Nanobody design against 30S ribosomal protein S30

The target is 30S ribosomal protein S30 from Chitinophagaceae.

Target sequence: MNVERNYGGMKLDIQTTEVKTNDYLEQKIHNLIKKLQIFRPDISWMDIYLKSNDDAARPRTVVVRLGIPGGDFHATDTGERWKMILKNVEKRLIRQIEKKRTLLLKMAS

Starting nanobody, numbered sequentially along the chain: DVQLVESGGGLVQPGGSLRLSCAASGRTFSSLAMGWFRQAPGKAREFVVAISSGGVIFDAVSLEGRFTISRDNAKNTVYLQINSLRPEDTAVYYCASANAGFNLGLLFAEAYDYWGQGTLVTVSS

Predicted starting complex, target first:
Amino acid sequence: MNVERNYGGMKLDIQTTEVKTNDYLEQKIHNLIKKLQIFRPDISWMDIYLKSNDDAARPRTVVVRLGIPGGDFHATDTGERWKMILKNVEKRLIRQIEKKRTLLLKMAS
Amino acid sequence: DVQLVESGGGLVQPGGSLRLSCAASGRTFSSLAMGWFRQAPGKAREFVVAISSGGVIFDAVSLEGRFTISRDNAKNTVYLQINSLRPEDTAVYYCASANAGFNLGLLFAEAYDYWGQGTLVTVSS
Repeated sequence: MNVERNYGGMKLDIQTTEVKTNDYLEQKIHNLIKKLQIFRPDISWMDIYLKSNDDAARPRTVVVRLGIPGGDFHATDTGERWKMILKNVEKRLIRQIEKKRTLLLKMAS
Repeated sequence: DVQLVESGGGLVQPGGSLRLSCAASGRTFSSLAMGWFRQAPGKAREFVVAISSGGVIFDAVSLEGRFTISRDNAKNTVYLQINSLRPEDTAVYYCASANAGFNLGLLFAEAYDYWGQGTLVTVSS
């Protein structure tokens, strides 16, 4: 399923490959979008990709990419459960954005 | 075919509350997803809140939880409760319906098949 549309002034693209979505998974994806928008209201675009793998040990992958003033960021995680994978991707994105802001502030001083 | 009629718009004071109604006719209401959008003068139509046929709610973070959707399948009606009204909430509010499908599509106007005429909400000091 491919969806690419304007969402509150942000270009949002959500793609799935061999993923059977349900209300729970879709709510988790929506919550991820909202948490990132709260964290950085200046995100101008976000791509979210979910894929099922042919690996029984690590059957699921999520990739999230996003753009803000100052740069583009992405995170990927592969694992067993969508909930944990989405949490890990969120945390990695937040850490990357915070780390770059902190580095830029130190270089400016 | 689905026909949607909004009501309950009007002039309200900042900080006030308003409840909009959307009456649906034509088809089986309980199988529809329902959404509310708004369009302020000179702006693009904006997602407010949606409820899937299964009762799952999707809302816009920018509206800070001030907008609550509910549905009454016995009355074929969806409601939008608007609290803590602000001048920037001034807009024409539209009710829309969609058949079942990919629920995250409900964030986007293109997913909705039928639209009401809109009801004007004006918030003034």

All structures and binding effects described here are computed, and none has been measured.

The first design makes the replacement N103L in the binder's CDR3, where Asn103 hydrogen-bonds to target Asp23 and meets Glu26 through packing and a backbone hydrogen bond. Predicted binding is essentially unchanged. Leucine packs against both residues and keeps the backbone bond, which suggests the side-chain bond is dispensable. The starting nanobody remains the current lead, the design on which the next is built.

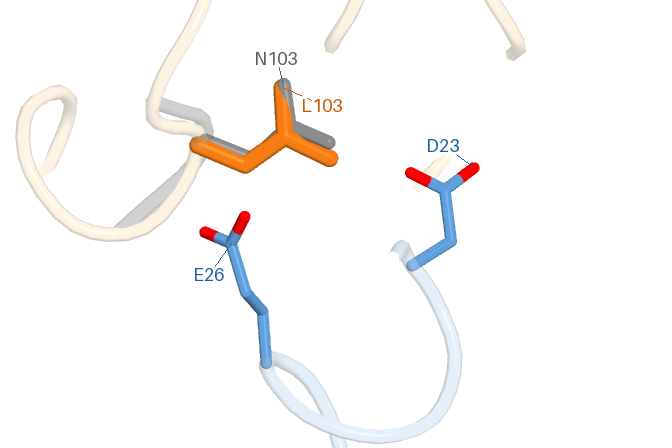
N103L beside target Asp23 and Glu26, with the old side chain gray, the new one orange and target residues blue. Throughout, dashed lines are the polar contacts of just the one model drawn; the description keeps to bonds found in a majority of the models.

Next come I57L, N103D and F108N together. Binder Ile57, in CDR2, only grazes target Gln27, while Phe108, in CDR3, rests on target Val3, Arg5, Asn6 and Leu12. The design ranks far lower. It has no reliable pose, so the loss cannot be traced to any one replacement.

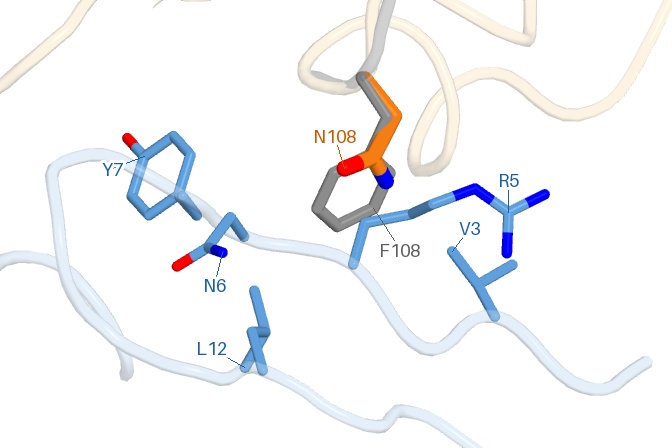
F108N laid onto the earlier pose, near target Arg5, Asn6 and Leu12.

F102L, L104Y and F108Y all alter CDR3. Binder Phe102 touches target Met1, Val3, Thr21 and Glu26. Leu104 lies against target Ile14, Glu26, Ile29 and His30, and its backbone bonds to Glu26. The modelled interaction gets weaker, and the pose is uncertain. Tyrosine may be too bulky for leucine's site, though the other changes could also contribute.

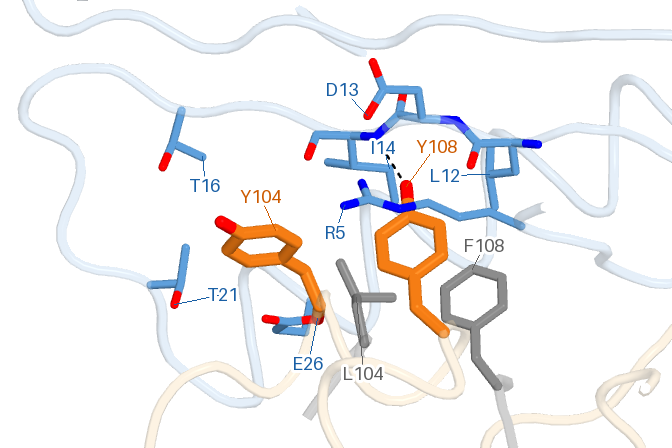
F108Y and L104Y near target Arg5, Leu12, Ile14 and Glu26.

F108Q alone removes the ring that covers the target's N-terminal stretch and Leu12. The design ranks about level with the current lead and is not kept. Glutamine packs only on target Arg5, so the ring's wider contacts apparently add little.

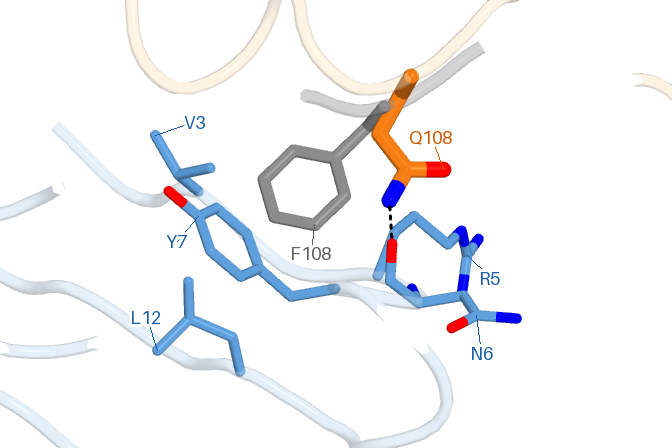
F108Q with target Val3, Arg5, Asn6, Tyr7 and Leu12.

The next design combines L32Y, V56I and F108P. Binder Leu32, in CDR1, has no steady target contact, and Val56, in CDR2, packs on target Asp23 and Gln27. Predicted binding is sharply reduced, with no dependable pose. Proline could distort CDR3, but its effect is not isolated.

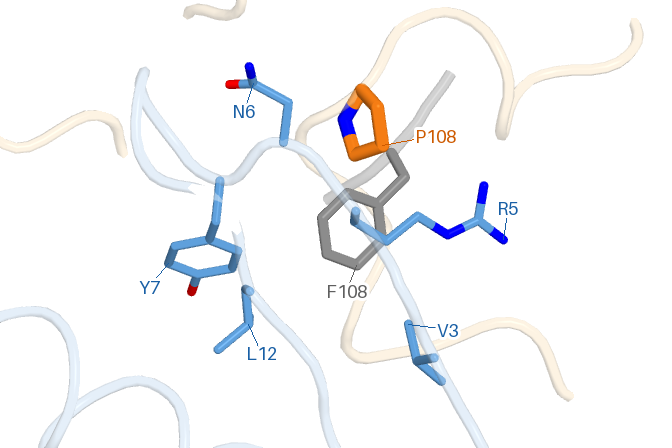
F108P near target Arg5, Asn6 and Leu12.

N103D by itself turns the binder amide facing target Asp23 and Glu26 into a carboxylate. This design ranks lower and yields no trustworthy pose. Since leucine is tolerated here, repulsion from the acidic target residues is a likelier cause than a lost hydrogen bond.

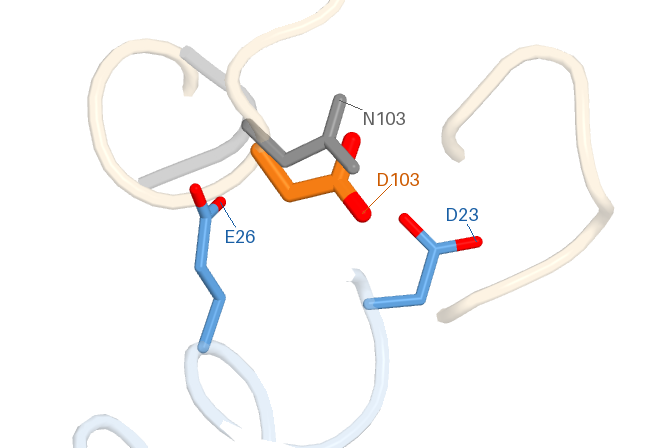
N103D beside target Asp23 and Glu26.

F102W, N103T and L104N rewrite the CDR3 stretch that surrounds target Glu26 and reaches Thr21 and Ile29. The modelled interaction weakens. Without a settled pose, the effects of a larger ring, a branched side chain and a new amide cannot be separated.

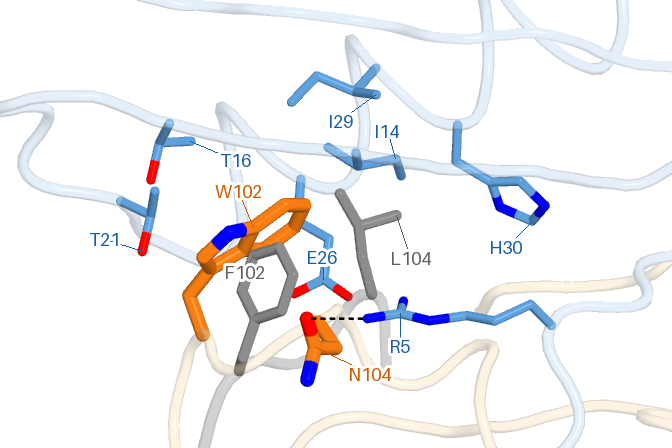
F102W and L104N near target Ile14, Thr21, Glu26 and Ile29.

V56S, F58Y and N99T follow. Binder Val56 lies on target Asp23 and Gln27, its CDR2 neighbour Phe58 lies on target His30, and Asn99 in CDR3 makes no steady contact. Predicted binding is improved, and this becomes the current lead. Ser56 hydrogen-bonds to Asp23, while Tyr58 bonds to Asp23 and Gln27 and packs on Gln27 and His30. Thr99 stays off the target, and binder Glu110 loses its salt bridge to target Arg5. Hydroxyls plausibly suit this polar helix face, although no single replacement can take the credit.

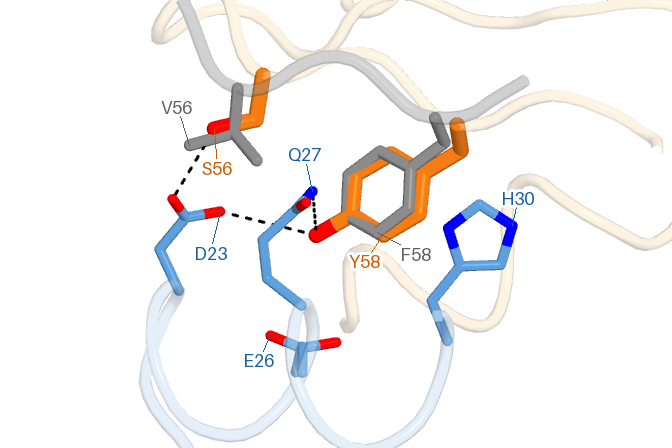
F58Y and V56S against target Asp23, Glu26, Gln27 and His30.

D59L, F102Y and N103L are then applied. Binder Asp59, in CDR2, forms a salt bridge with target Lys34 and backbone hydrogen bonds to Tyr7 and His30. Binder Phe102 now packs on target Thr21 and Glu26. The design ranks much lower. Leu59 merely brushes His30 and Lys34, Tyr102 retains only Thr21, and Leu103 packs on Thr21 and Glu26. Binder Tyr58 also loses its bond to Gln27, though Glu110 regains Arg5. Losing the Asp59 network is a plausible cause, but it is not tested alone.

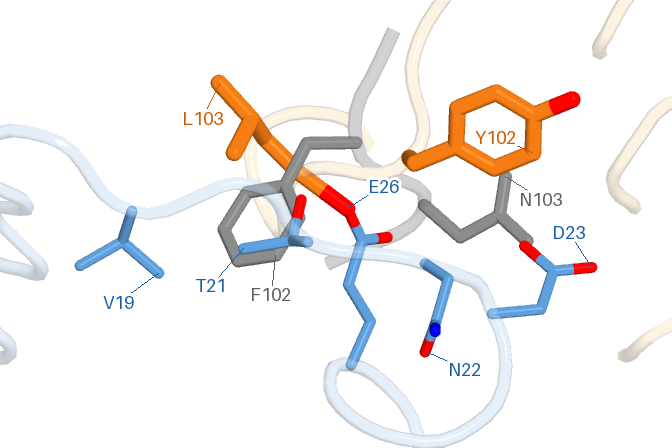
F102Y and N103L near target Thr21, Asp23 and Glu26, with the old binder laid onto the new pose.

Another design joins I57L, D59K and L104N. In the current lead, binder Ile57 bonds through its backbone to target Gln27, Asp59 pairs with target Lys34, and Leu104 sits by target Ile14 and Ile29. The modelled interaction gets far weaker, and no clear pose emerges. Lysine facing lysine would be repulsive, but that is only one candidate explanation.

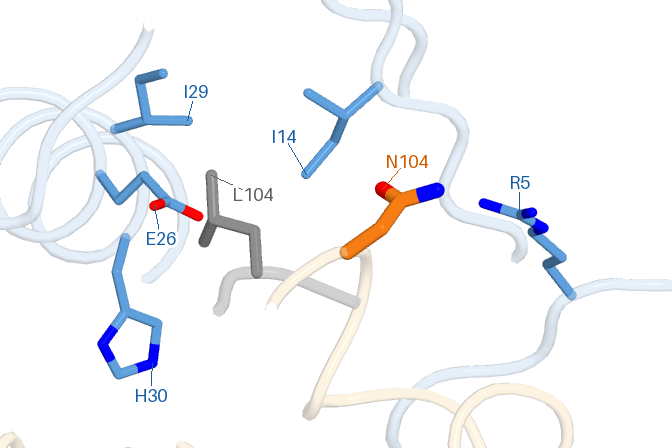
L104N laid onto the earlier pose, near target Ile14, Glu26, Ile29 and His30.

L104N alone changes the leucine lodged between the target's strand residue Ile14 and helix residues Glu26, Ile29 and His30. Predicted binding is greatly reduced, and the pose is unreliable. Asparagine is similar in size but polar, so this site probably needs a hydrophobic side chain. This replacement could account for the previous design's loss by itself.

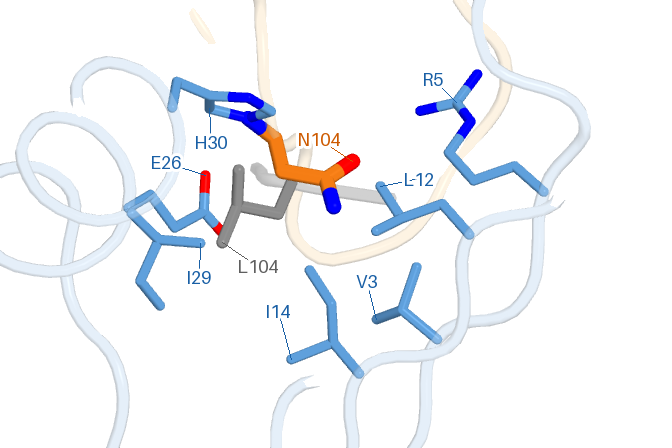
L104N among target Ile14, Glu26, Ile29 and His30.

S56A, Y58W and N103L alter the binder side chains that hydrogen-bond to target Asp23, with Tyr58 also bonding to Gln27. The design falls far down the ranking and lacks a credible pose. Removing all these bonds together may be too costly, or tryptophan may not fit.

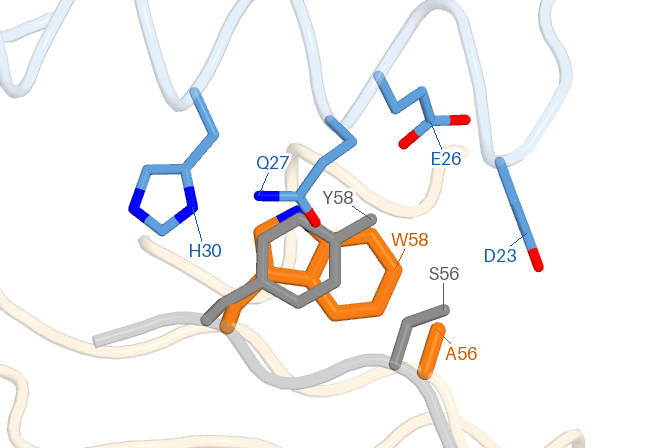
Y58W and S56A near target Asp23, Glu26, Gln27 and His30.

I57V and Y58F, at the CDR2 contacts with target Asp23, Gln27 and His30, are combined with L107R in CDR3. Binder Leu107 packs on target Tyr7 and His30. The modelled interaction becomes much weaker, with the pose unresolved. Phenylalanine already held position 58 in the well-defined starting complex, which casts some suspicion on the long, charged arginine.

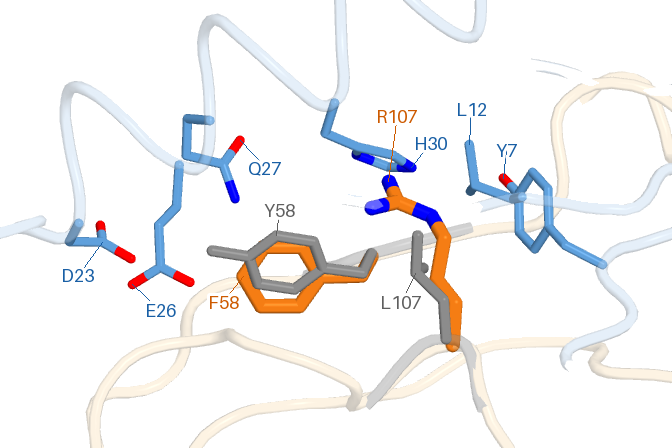
Y58F and L107R laid onto the earlier pose, near target Tyr7, Asp23, Gln27 and His30.

N103L returns with G105S and A111E, all in CDR3. Binder Asn103 bonds to target Asp23 and Glu26, while Gly105 and Ala111 have no steady contacts. This design ranks lower. Leu103 packs on Asp23 and Glu26 and keeps its backbone bond, Ser105 finds no partner, and Glu111 forms a salt bridge with target Arg5. These contacts do not explain the decline.

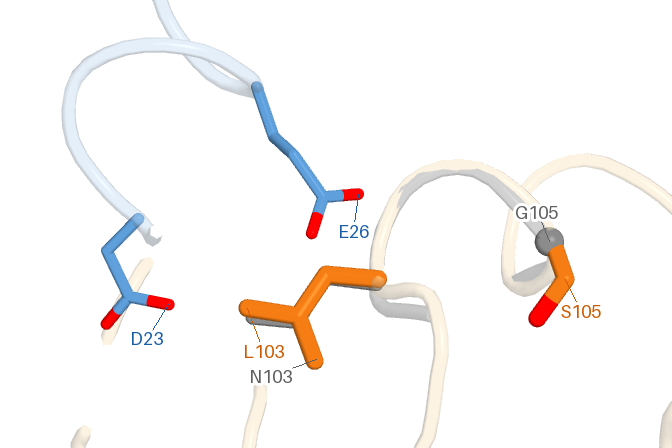
N103L and G105S, with target Asp23 and Glu26.

N103Y puts a ring in place of the binder amide that bonds to target Asp23. Predicted binding is reduced. Tyrosine packs on Asp23 and preserves the backbone bond to target Glu26. Leucine's tolerated substitution also sacrifices the side-chain bond, so the ring's bulk is the more likely problem.

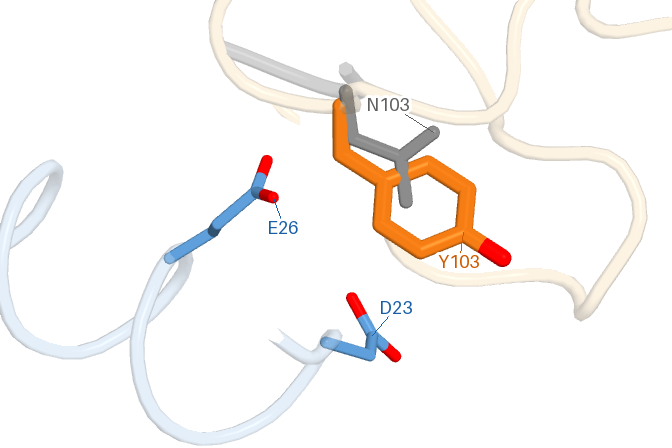
N103Y beside target Asp23 and Glu26.

L107A shortens the binder side chain resting on target Tyr7 and His30. The modelled interaction is far weaker, and the binder has no convincing pose. A methyl group probably cannot fill the space beside these rings, implying that leucine's packing matters.

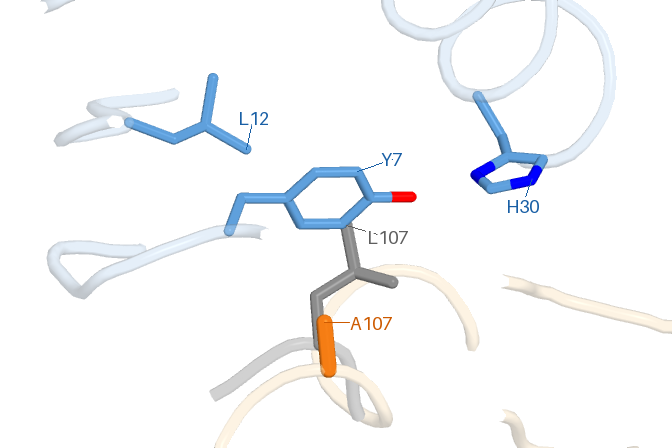
L107A near target Tyr7, Leu12 and His30.

G105N adds a side chain at a CDR3 position with no steady target contact. The design ranks higher and becomes the current lead. Asn105 hydrogen-bonds to target Arg5, and binder Phe102 gains packing on target Ile14, although binder Tyr58 and Asn103 no longer bond to target Asp23. The amide seems to reach a partner that the earlier serine did not.

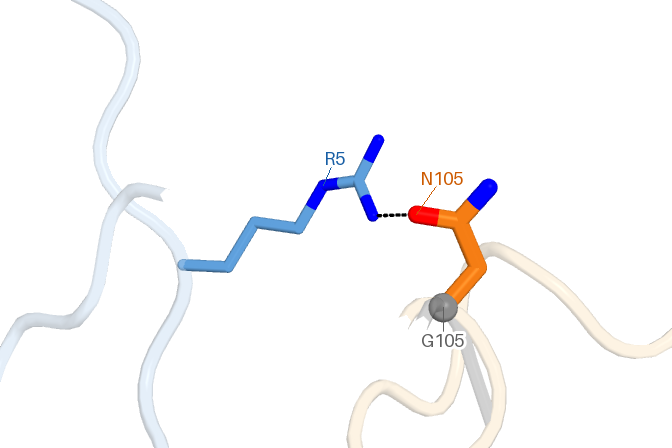
G105N with target Arg5.

S53P, N103L and A109E are tried together. Binder Ser53 in CDR2 and Ala109 in CDR3 have no steady contacts, and Asn103 now holds only its backbone bond to target Glu26. The modelled interaction gets stronger, making this the current lead. Leu103 keeps that bond and adds packing on Glu26, while Pro53 and Glu109 stay clear of the target. The packing may help, or proline may stiffen CDR2, but the contributions are not separated.

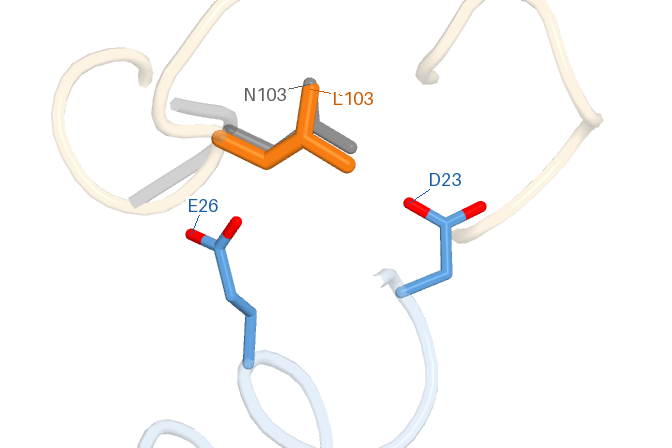
N103L alongside target Asp23 and Glu26.

L107D introduces a charge where binder Leu107 packs on target Tyr7. Predicted binding is severely reduced. The pose shifts, with Asp107 forming a salt bridge to target Lys34, binder Ser52 bonding to target Asp23, and binder Phe102 reaching target Met1 and Arg5. Meanwhile, binder framework residue Phe47 leaves Tyr7, and binder Asp59 loses its backbone bonds to Tyr7 and His30. As with alanine, removing leucine's hydrophobic bulk appears costly, and the new contacts do not compensate.

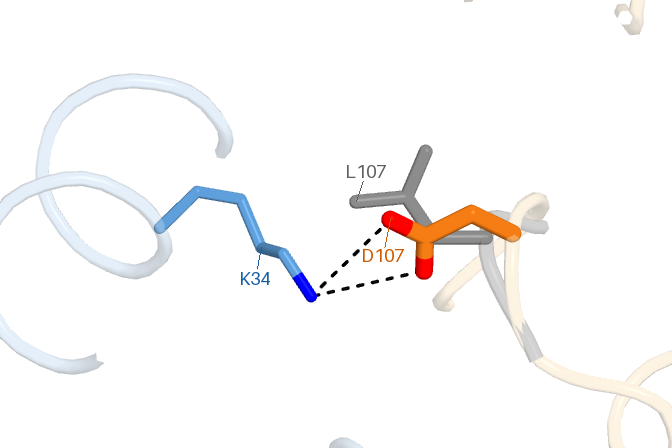
L107D with target Lys34, with the old binder laid onto the new pose.

The best design overall carries V56S, F58Y, N99T, G105N, S53P, N103L and A109E. It ranks far higher than the start and has a confidently predicted interface.

Its sequence is: DVQLVESGGGLVQPGGSLRLSCAASGRTFSSLAMGWFRQAPGKAREFVVAISPGGSIYDAVSLEGRFTISRDNAKNTVYLQINSLRPEDTAVYYCASATAGFLLNLLFEEAYDYWGQGTLVTVSS

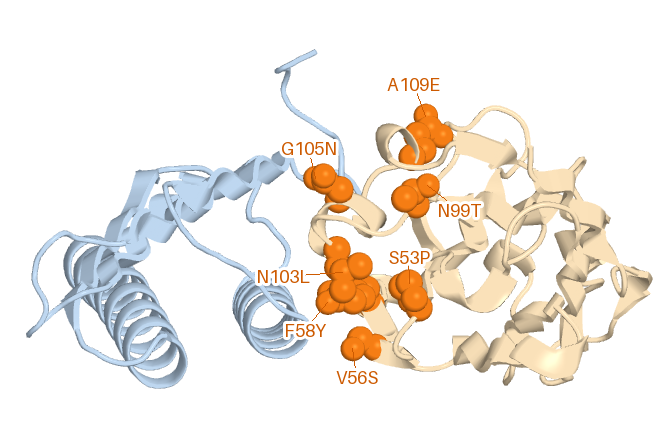
The whole final complex, with the target pale blue, the binder pale orange and side chains that differ from the start as orange spheres.

Against this target, the predictions most clearly favor hydrophobic CDR3 anchors: binder Leu104 against target Ile14, Glu26, Ile29 and His30, and binder Leu107 against target Tyr7. Binder Phe102 adds packing on target Ile14, Thr21 and Glu26, and framework residues Phe47 and Val61 cover target Tyr7 and the Lys34, Gln37 and Ile38 patch, respectively.

Around these anchors, the predictions favor well-placed polar groups, notably binder Asn105 bonding to target Arg5. With support only from combined replacements, they also favor binder Ser56 at target Asp23, binder Tyr58 over target Gln27 and His30, and binder Asp59 paired with target Lys34. Binder position 103 accepts asparagine or leucine, with its backbone bonded to target Glu26, and position 108 tolerates glutamine in the starting design.

The changes to avoid are a polar residue at binder position 104, a small or charged one at 107, and an acid or bulky ring at 103. An added salt bridge is not sufficient reason to expect stronger binding, especially when it costs hydrophobic packing.